# Mutations in a nanobody modelled against ribosomal protein uS9

Target, bacterial small ribosomal subunit protein uS9: MEKTNALGRRKEATARVNILHGEGSGKFTINGEDYKKYFPQGIYQLIIEQPFKILGLEGRYDFTANTRGGGVKGQAEAIRLGISRALIAINPEYRSLLKKSGLLTRDPRVVERKKPGKKKARKSFQFSKR

Starting nanobody (VHH): QVQLQESGGGLVQAGGSLRLSCAASGTLSNILFEGWYRQAPGKEREFVAAIFSNGDTDYADSVKGRFTISRDNAKNTVYLQMNSLKPEDTAVYYCAVIKIGRDYLDLKAYWGQGTQVTVSS

The two are predicted to dock like this:
């Protein structure tokens, strides 16, 4: 496995992610800065770390990302999606766990809002065709 | 907060079987999946198996067909049945619980202390 590139998007944010192979030190760089400087709030740092945590790969890879657009939260989510896609390109075996964990979708858990006046008719979609 | 207690590790001959257990306690709502990871000496931790809250399972290719993950919801316990064990399965096995918050932005991982599995040739 060599270098691996992937794109992620969330709302108006986009990110191009490059994961570096070989033994990394867990060094993450975003728009030329260390990721903790780019995202000083810890929650966004945690978002970026999640694909590695789910796969048990903490400390194994370095990555760089170039991101633009959207707000800080959207950018962190776009980077997470890009990381997830790049890890799958490194090892396709990772796809199933990441997909089932919701890291391969732009909007993993936000279903349509539950509105009191409209909700009663929405359950016609069945999981039986899964 | 989730507390995890593994058991069932030990020494076994190649070709043999073991069943690992992971008893979970604490706040067990909003679990995305429960799983097993392992770390052999001199190697990095790797994913082994997962069981999701909807019952779906997932396995590393190296263990497919030999290991089976299952869950007993009444006991809040996840099992890993390991058959046809090979020396390369020797590792410390860790159970984990991945919980979700209100959305996927808030994933939290809880880990057990690990249980040693040694497979002799």
């Amino acid at each position: 496995m060599e270098k691996t590139n992937a794109l992620g998007r969330r709302k108006e944010a986009t990110a191009r992610v490059n994961i570096l192979h070989g033994e990394g030190s867990g060094k993450f760089t975003i728009n030329g800065e260390d990721y903790k400087k780019y995202f000083p709030q810890g929650i966004y740092q945690l978002i970026i770390e999640q694909p590695f945590k789910i796969l048990g790969l903490e400390g194994r890879y370095d990555f760089t990302a170039n991101t633009r657009g959207g707000g800080v939260k959207g950018q962190a989510e776009a980077i997470r999606l890009g990381i997830s896609r790049a890890l799958i390109a490194i090892n396709p075996e990772y796809r199933s766990l990441l997909k089932k964990s919701g890291l391969l979708t732009r909007d993993p858990r936000v279903v349509e809002r539950k509105k009191p006046g409209k909700k009663k008719a929405r359950k016609s979609f069945q999981f039986s065709k899964r | 907060q989730v507390q995890l207690q593994e058991s069932g590790g030990g020494l076994v001959q190649a070709g043999g079987s073991l069943r690992l257990s992971c008893a979970a306690s604490g706040t067990l709502s909003n679990i995305l999946f429960e799983g097993w990871y392992r770390q052999a000496p001199g190697k990095e931790r790797e994913f082994v198996a997962a069981i999701f809250s909807n019952g779906d399972t997932d396995y590393a290719d190296s263990v497919k067909g030999r290991f089976t993950i299952s869950r007993d919801n009444a006991k809040n316990t996840v099992y890993l049945q390991m058959n046809s064990l090979k020396p390369e399965d020797t590792a410390v096995y860790y159970c984990a619980v991945i919980k979700i918050g209100r959305d996927y932005l808030d994933l939290k991982a809880y880990w057990g202390q690990g249980t040693q599995v040694t497979v002799s040739s």

The site is largely helical. In the starting model, the nanobody's CDR3 lies against target I47, Q50, I54 and E77, while CDR2 meets target S96, L97 and K100. CDR1 touches target I54, L97 and S101, and the framework reaches target I54 to G56, R60, E93 and L97.

All structures and outcomes here come from computational prediction, and none was measured in a laboratory. Numbering is sequential along each chain and follows no antibody scheme. Mutations are always in the nanobody, and each variant is built on and compared with the working design, the best one up to that point.

## 1. F52Y

F52Y, in CDR2, is predicted to destabilize the complex severely. F52 rests against target L97 and K100, whereas the tyrosine variant has no reliable modelled placement. The only addition is a hydroxyl, which suggests that this spot lacks either room or a partner for a polar ring tip.

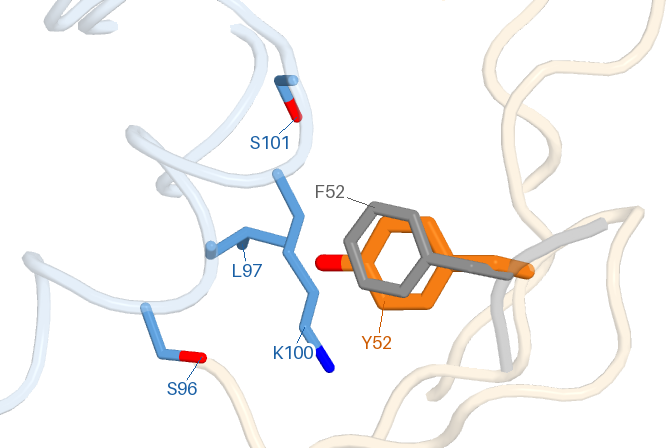
F52Y near target S96, L97, K100 and S101, with the old side chain in gray, the new one in orange and target residues in blue. The close-ups each come from a single predicted structure, whose polar contacts are dashed; the description keeps to bonds found in a majority of the models.

## 2. L32I+L105I

With L32I in CDR1 and L105I in CDR3, computed binding drops sharply. L32 touches target S101, and L105 lies against target I47 and E77 while its backbone hydrogen-bonds to target Q50. The variant cannot be placed with confidence. Isoleucine branches closer to the backbone than leucine and may fit either loop poorly, but the two effects cannot be separated.

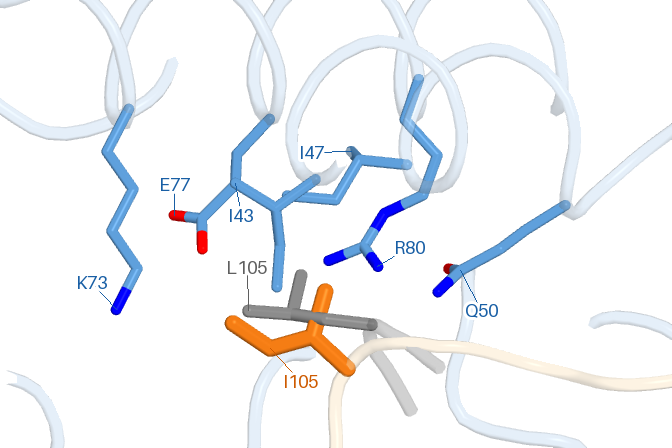
L105I with target I43, I47, Q50, K73, E77 and R80.

## 3. L105G

The CDR3 variant L105G is less likely to bind, by the model. Glycine removes the side chain that covered target I47 and E77, and no dependable arrangement emerges. Lost nonpolar contact and a more flexible loop are both plausible causes.

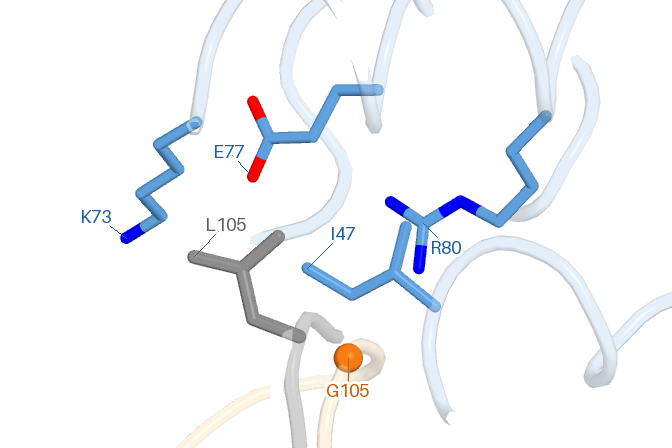
L105G beside target I47, K73, E77 and R80.

## 4. A50L+D103E

Combining A50L in CDR2 with D103E in CDR3 greatly reduces predicted binding. A50 only grazes target L97, D103 has no persistent target contact, and the variant's position is uncertain. Leucine could crowd the area around target L97, although an effect of glutamate on CDR3 cannot be excluded.

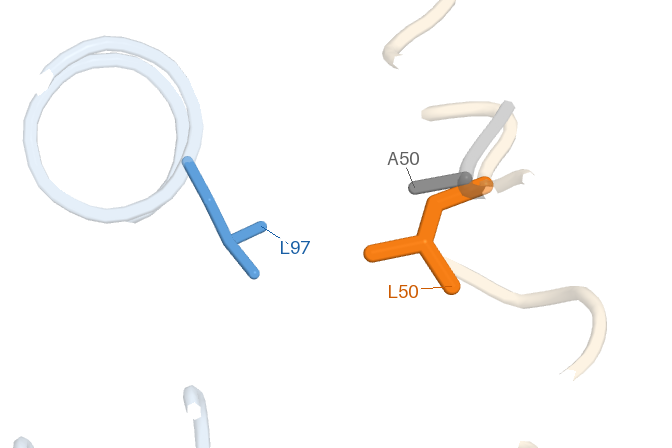
A50L next to target L97.

## 5. F52D+L107I

F52D in CDR2 together with L107I in CDR3 makes binding far less likely, by the model, and no trustworthy complex forms. Aspartate puts a charge where a ring covered target L97 and K100, and isoleucine reshapes a side chain that lay on target Q50 and I54. Either could be responsible, though the outcome is consistent with F52Y in suggesting that position 52 tolerates polarity poorly.

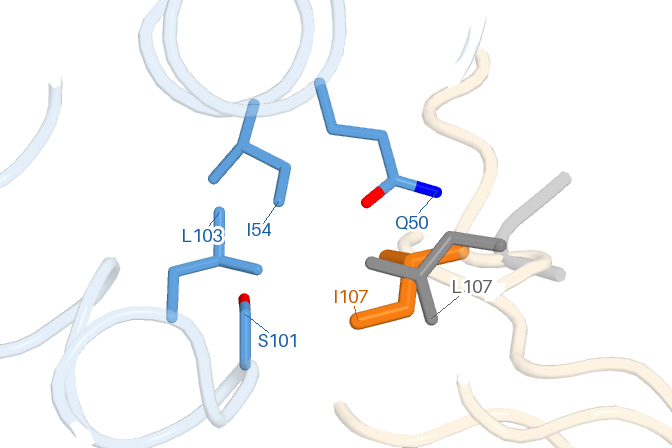
L107I among target Q50, I54, S101 and L103.

## 6. D58W

Computed binding falls steeply with D58W, in CDR2. D58 sits against target S96 and hydrogen-bonds to it and to the backbone of target L97. With tryptophan, the model settles on no convincing orientation. The large indole ring is probably too bulky so close to the target helix.

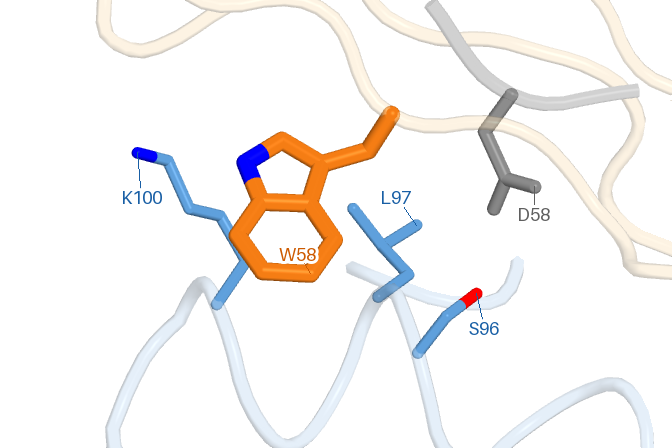
D58W facing target S96, L97 and K100.

## 7. N30K+L32M

The CDR1 pair N30K+L32M is predicted to stabilize the complex, and it becomes the working design. Neither asparagine nor lysine at position 30 makes a lasting target contact, and M32 touches target S101 just as L32 did. The contacts therefore do not explain the gain, and neither mutation can be credited alone.

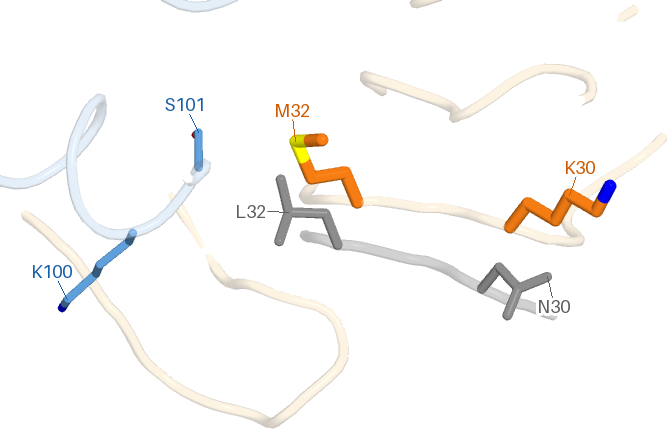
N30K+L32M shown with target K100 and S101.

## 8. L105Y

L105Y, in CDR3, improves predicted binding and joins the working design. In the preceding model, L105 rests on target I43 and I47, with a backbone hydrogen bond to target Q50. Y105 keeps all three interactions and also contacts and hydrogen-bonds to target K73. Tyrosine seems to suit this mixed surface because its ring covers the isoleucines while its hydroxyl can reach the lysine.

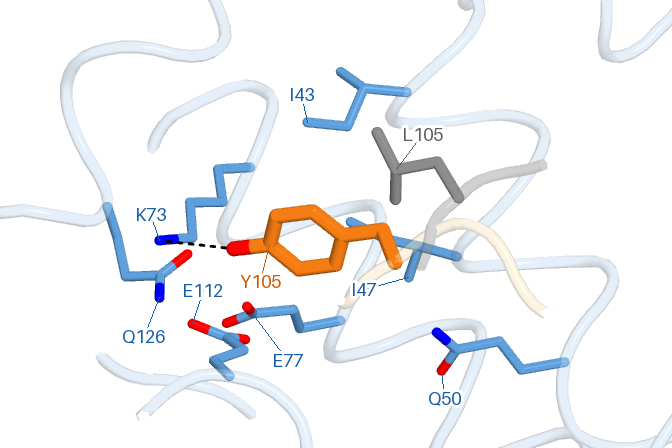
L105Y with target residues including I43, I47, Q50, K73 and E77.

## 9. D58A

Computed binding goes up with D58A, in CDR2, and the mutation is carried forward. Alanine gives up the hydrogen bonds to target S96 and the L97 backbone, yet still touches target S96 and K100. Elsewhere, nanobody Y37 gains contact with target L97, F52 reaches target S101, and the Y59 backbone hydrogen-bonds to target S96, while D61 stops packing against target E93.

A small, neutral side chain may let CDR2 settle closer to the helix and avoid the cost of burying a charge. This would also fit the result with tryptophan.

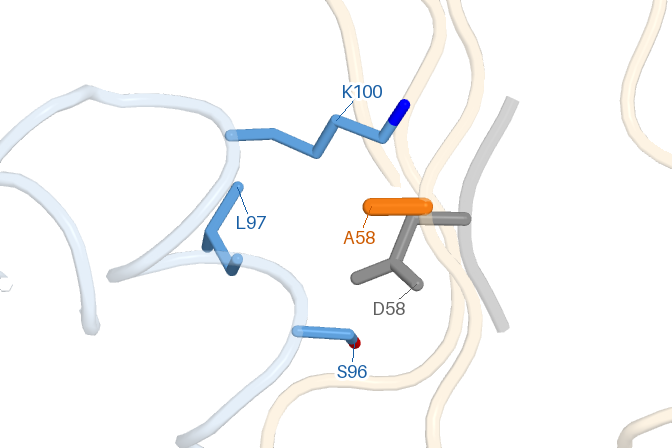
D58A against target S96, L97 and K100.

## 10. F33A

F33A, in CDR1, is predicted to destabilize the complex strongly. F33 spans target I54 and L97, but alanine holds no consistent contact and the nanobody shifts. Nanobody L107 leaves target I54, and E44 loses its packing and salt bridge with target R60. A new salt bridge from nanobody D106 to target K53 does not compensate, suggesting that the ring anchors the interface on these two hydrophobic residues.

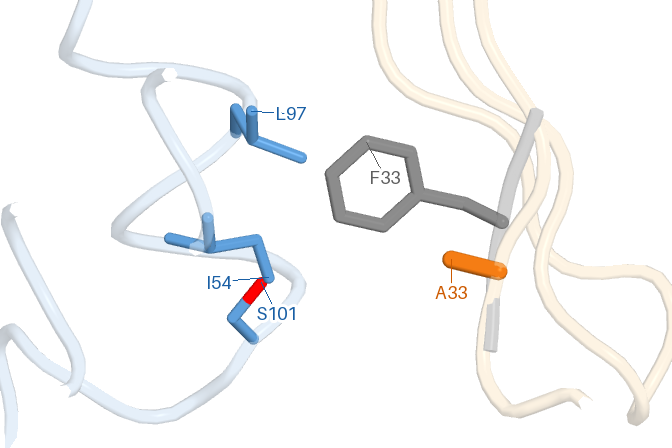
F33A near target I54, L97 and S101.

## 11. I98A

Predicted binding is much reduced by I98A, in CDR3. I98 merely brushes target K53, and alanine makes no stable contact. The other losses are dispersed: nanobody Y37 leaves target L97, A109 leaves target K53, and the Y105 backbone loses its hydrogen bond to target Q50. I98 may therefore support the shape of the binding surface despite its small direct role.

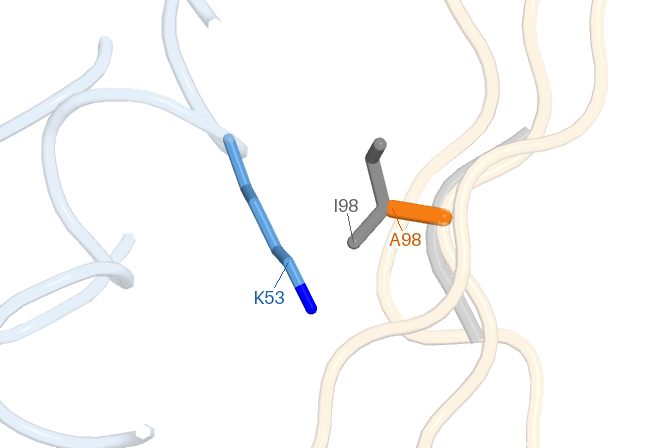
I98A beside target K53.

## 12. A58M

With A58M, in CDR2, computed binding goes down. Methionine adds target L97 to alanine's contacts with target S96 and K100, but the nanobody moves. Nanobody M32 loses target S101, Y37 loses target L97, and E44 trades packing on target R60 for hydrogen bonds to target Y61 and Y94. Nanobody D56 also gains contact with target K100. As with tryptophan, bulk at position 58 appears to disturb the overall fit.

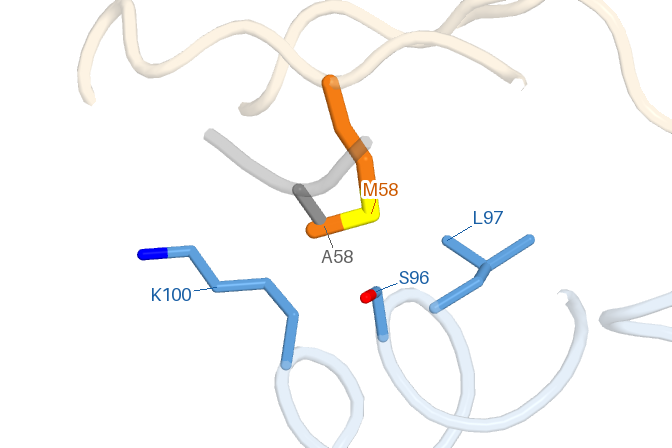
A58M alongside target S96, L97 and K100.

## 13. K30R

K30R, in CDR1, leaves predicted binding essentially unchanged, so the working design retains lysine. Both residues are positively charged, and neither engages the target consistently. Nanobody A109 loses its contact with target K53, which suggests that this loss alone does not explain the effect of I98A.

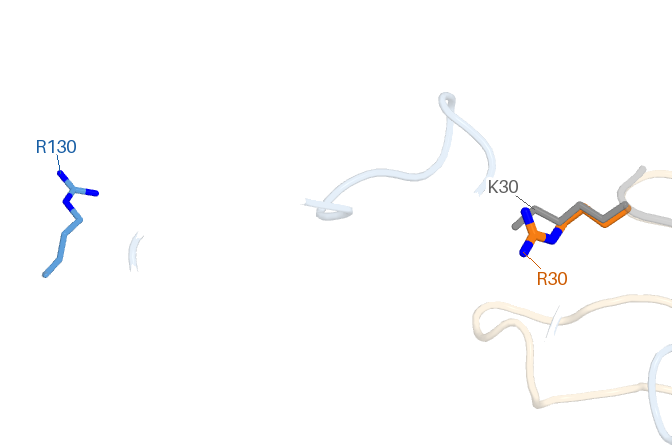
K30R shown with target R130.

## 14. F33Y

The CDR1 variant F33Y is far less likely to bind, by the model. Tyrosine stays on target L97 but replaces packing against target I54 with a hydrogen bond to that residue's backbone, and the nanobody is displaced. Together with F33A, this suggests a need for a large, wholly nonpolar side chain, whose fit a new hydrogen bond does not replace.

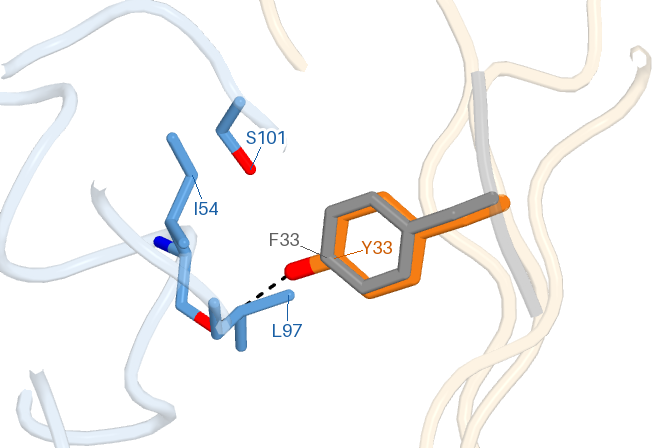
F33Y with target I54, L97 and S101.

## 15. Y59F

Computed binding stays about level with Y59F, in CDR2, and the mutation is not adopted. Both residues hydrogen-bond to target S96 through their backbone, so removing the hydroxyl leaves that interaction intact.

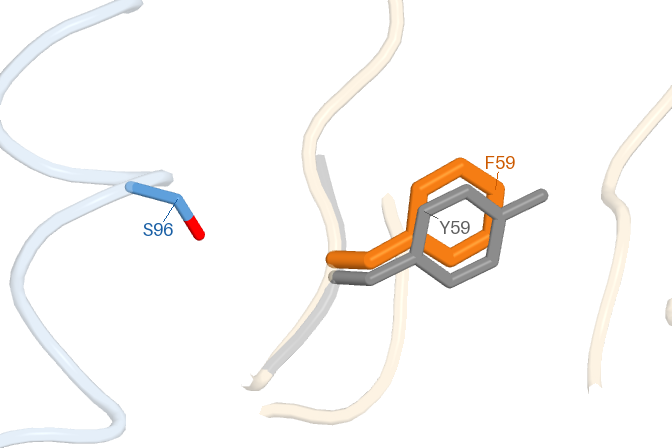
Y59F next to target S96.

## 16. Y104F

Y104F, in CDR3, has no appreciable effect on predicted binding, and the working design keeps tyrosine. Phenylalanine preserves the backbone hydrogen bond to target Q50 but loses the side-chain bond to the backbone of target S101. That second bond apparently contributes little.

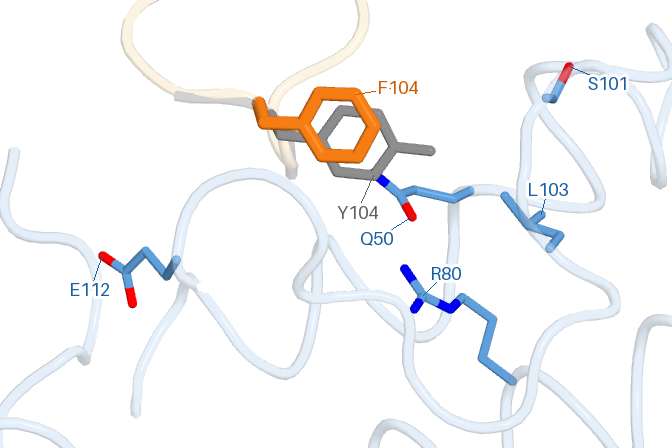
Y104F amid target Q50, R80, S101, L103 and E112.

## Final design

The best design carries N30K+L32M+D58A+L105Y. Its interface is modelled with confidence, and its predicted binding is far better than that of the starting nanobody.

Final sequence: QVQLQESGGGLVQAGGSLRLSCAASGTLSKIMFEGWYRQAPGKEREFVAAIFSNGDTAYADSVKGRFTISRDNAKNTVYLQMNSLKPEDTAVYYCAVIKIGRDYYDLKAYWGQGTQVTVSS

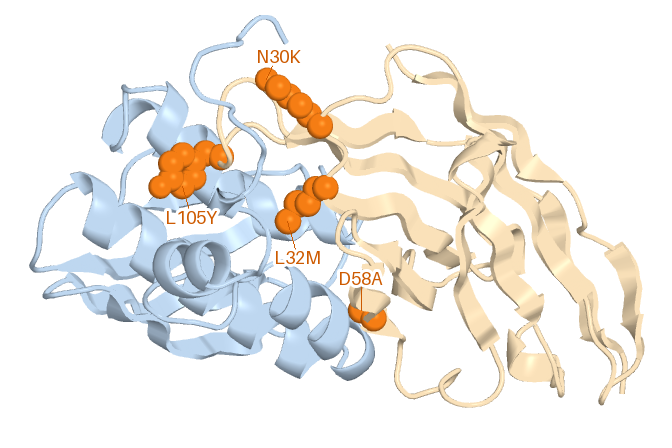
The whole final complex, with the target in pale blue, the nanobody in pale orange and side chains that differ from the start as orange spheres.

## What the predictions favor against uS9

The predictions favor nonpolar coverage of target I54 and L97. Nanobody F33 spans both, F47 and F52 add contact with L97, and L107 lies against I54. Nanobody Y37 packs against target L55 and L97 and hydrogen-bonds to the target's I54 backbone. Phenylalanine is preferred at nanobody positions 33 and 52, where even one added hydroxyl is strongly disfavored.

Against target S96 and K100, a small, neutral residue is favored at nanobody position 58, with alanine ahead of aspartate, methionine and tryptophan. At position 105, tyrosine is the best residue tried, covering target I43 and I47 and hydrogen-bonding to target K73. I98 is worth keeping, probably as structural support, and K30 with M32 is favored as a pair. Arginine serves about as well at position 30, and the hydroxyls of Y59 and Y104 each appear dispensable.

Polar contacts complete the modelled interface, including the salt bridge from nanobody E44 to target R60 and backbone hydrogen bonds from nanobody Y104 and Y105 to target Q50. The changes to avoid are added polarity at nanobody positions 33 and 52, bulk at 58, and truncation at 33, 98 or 105.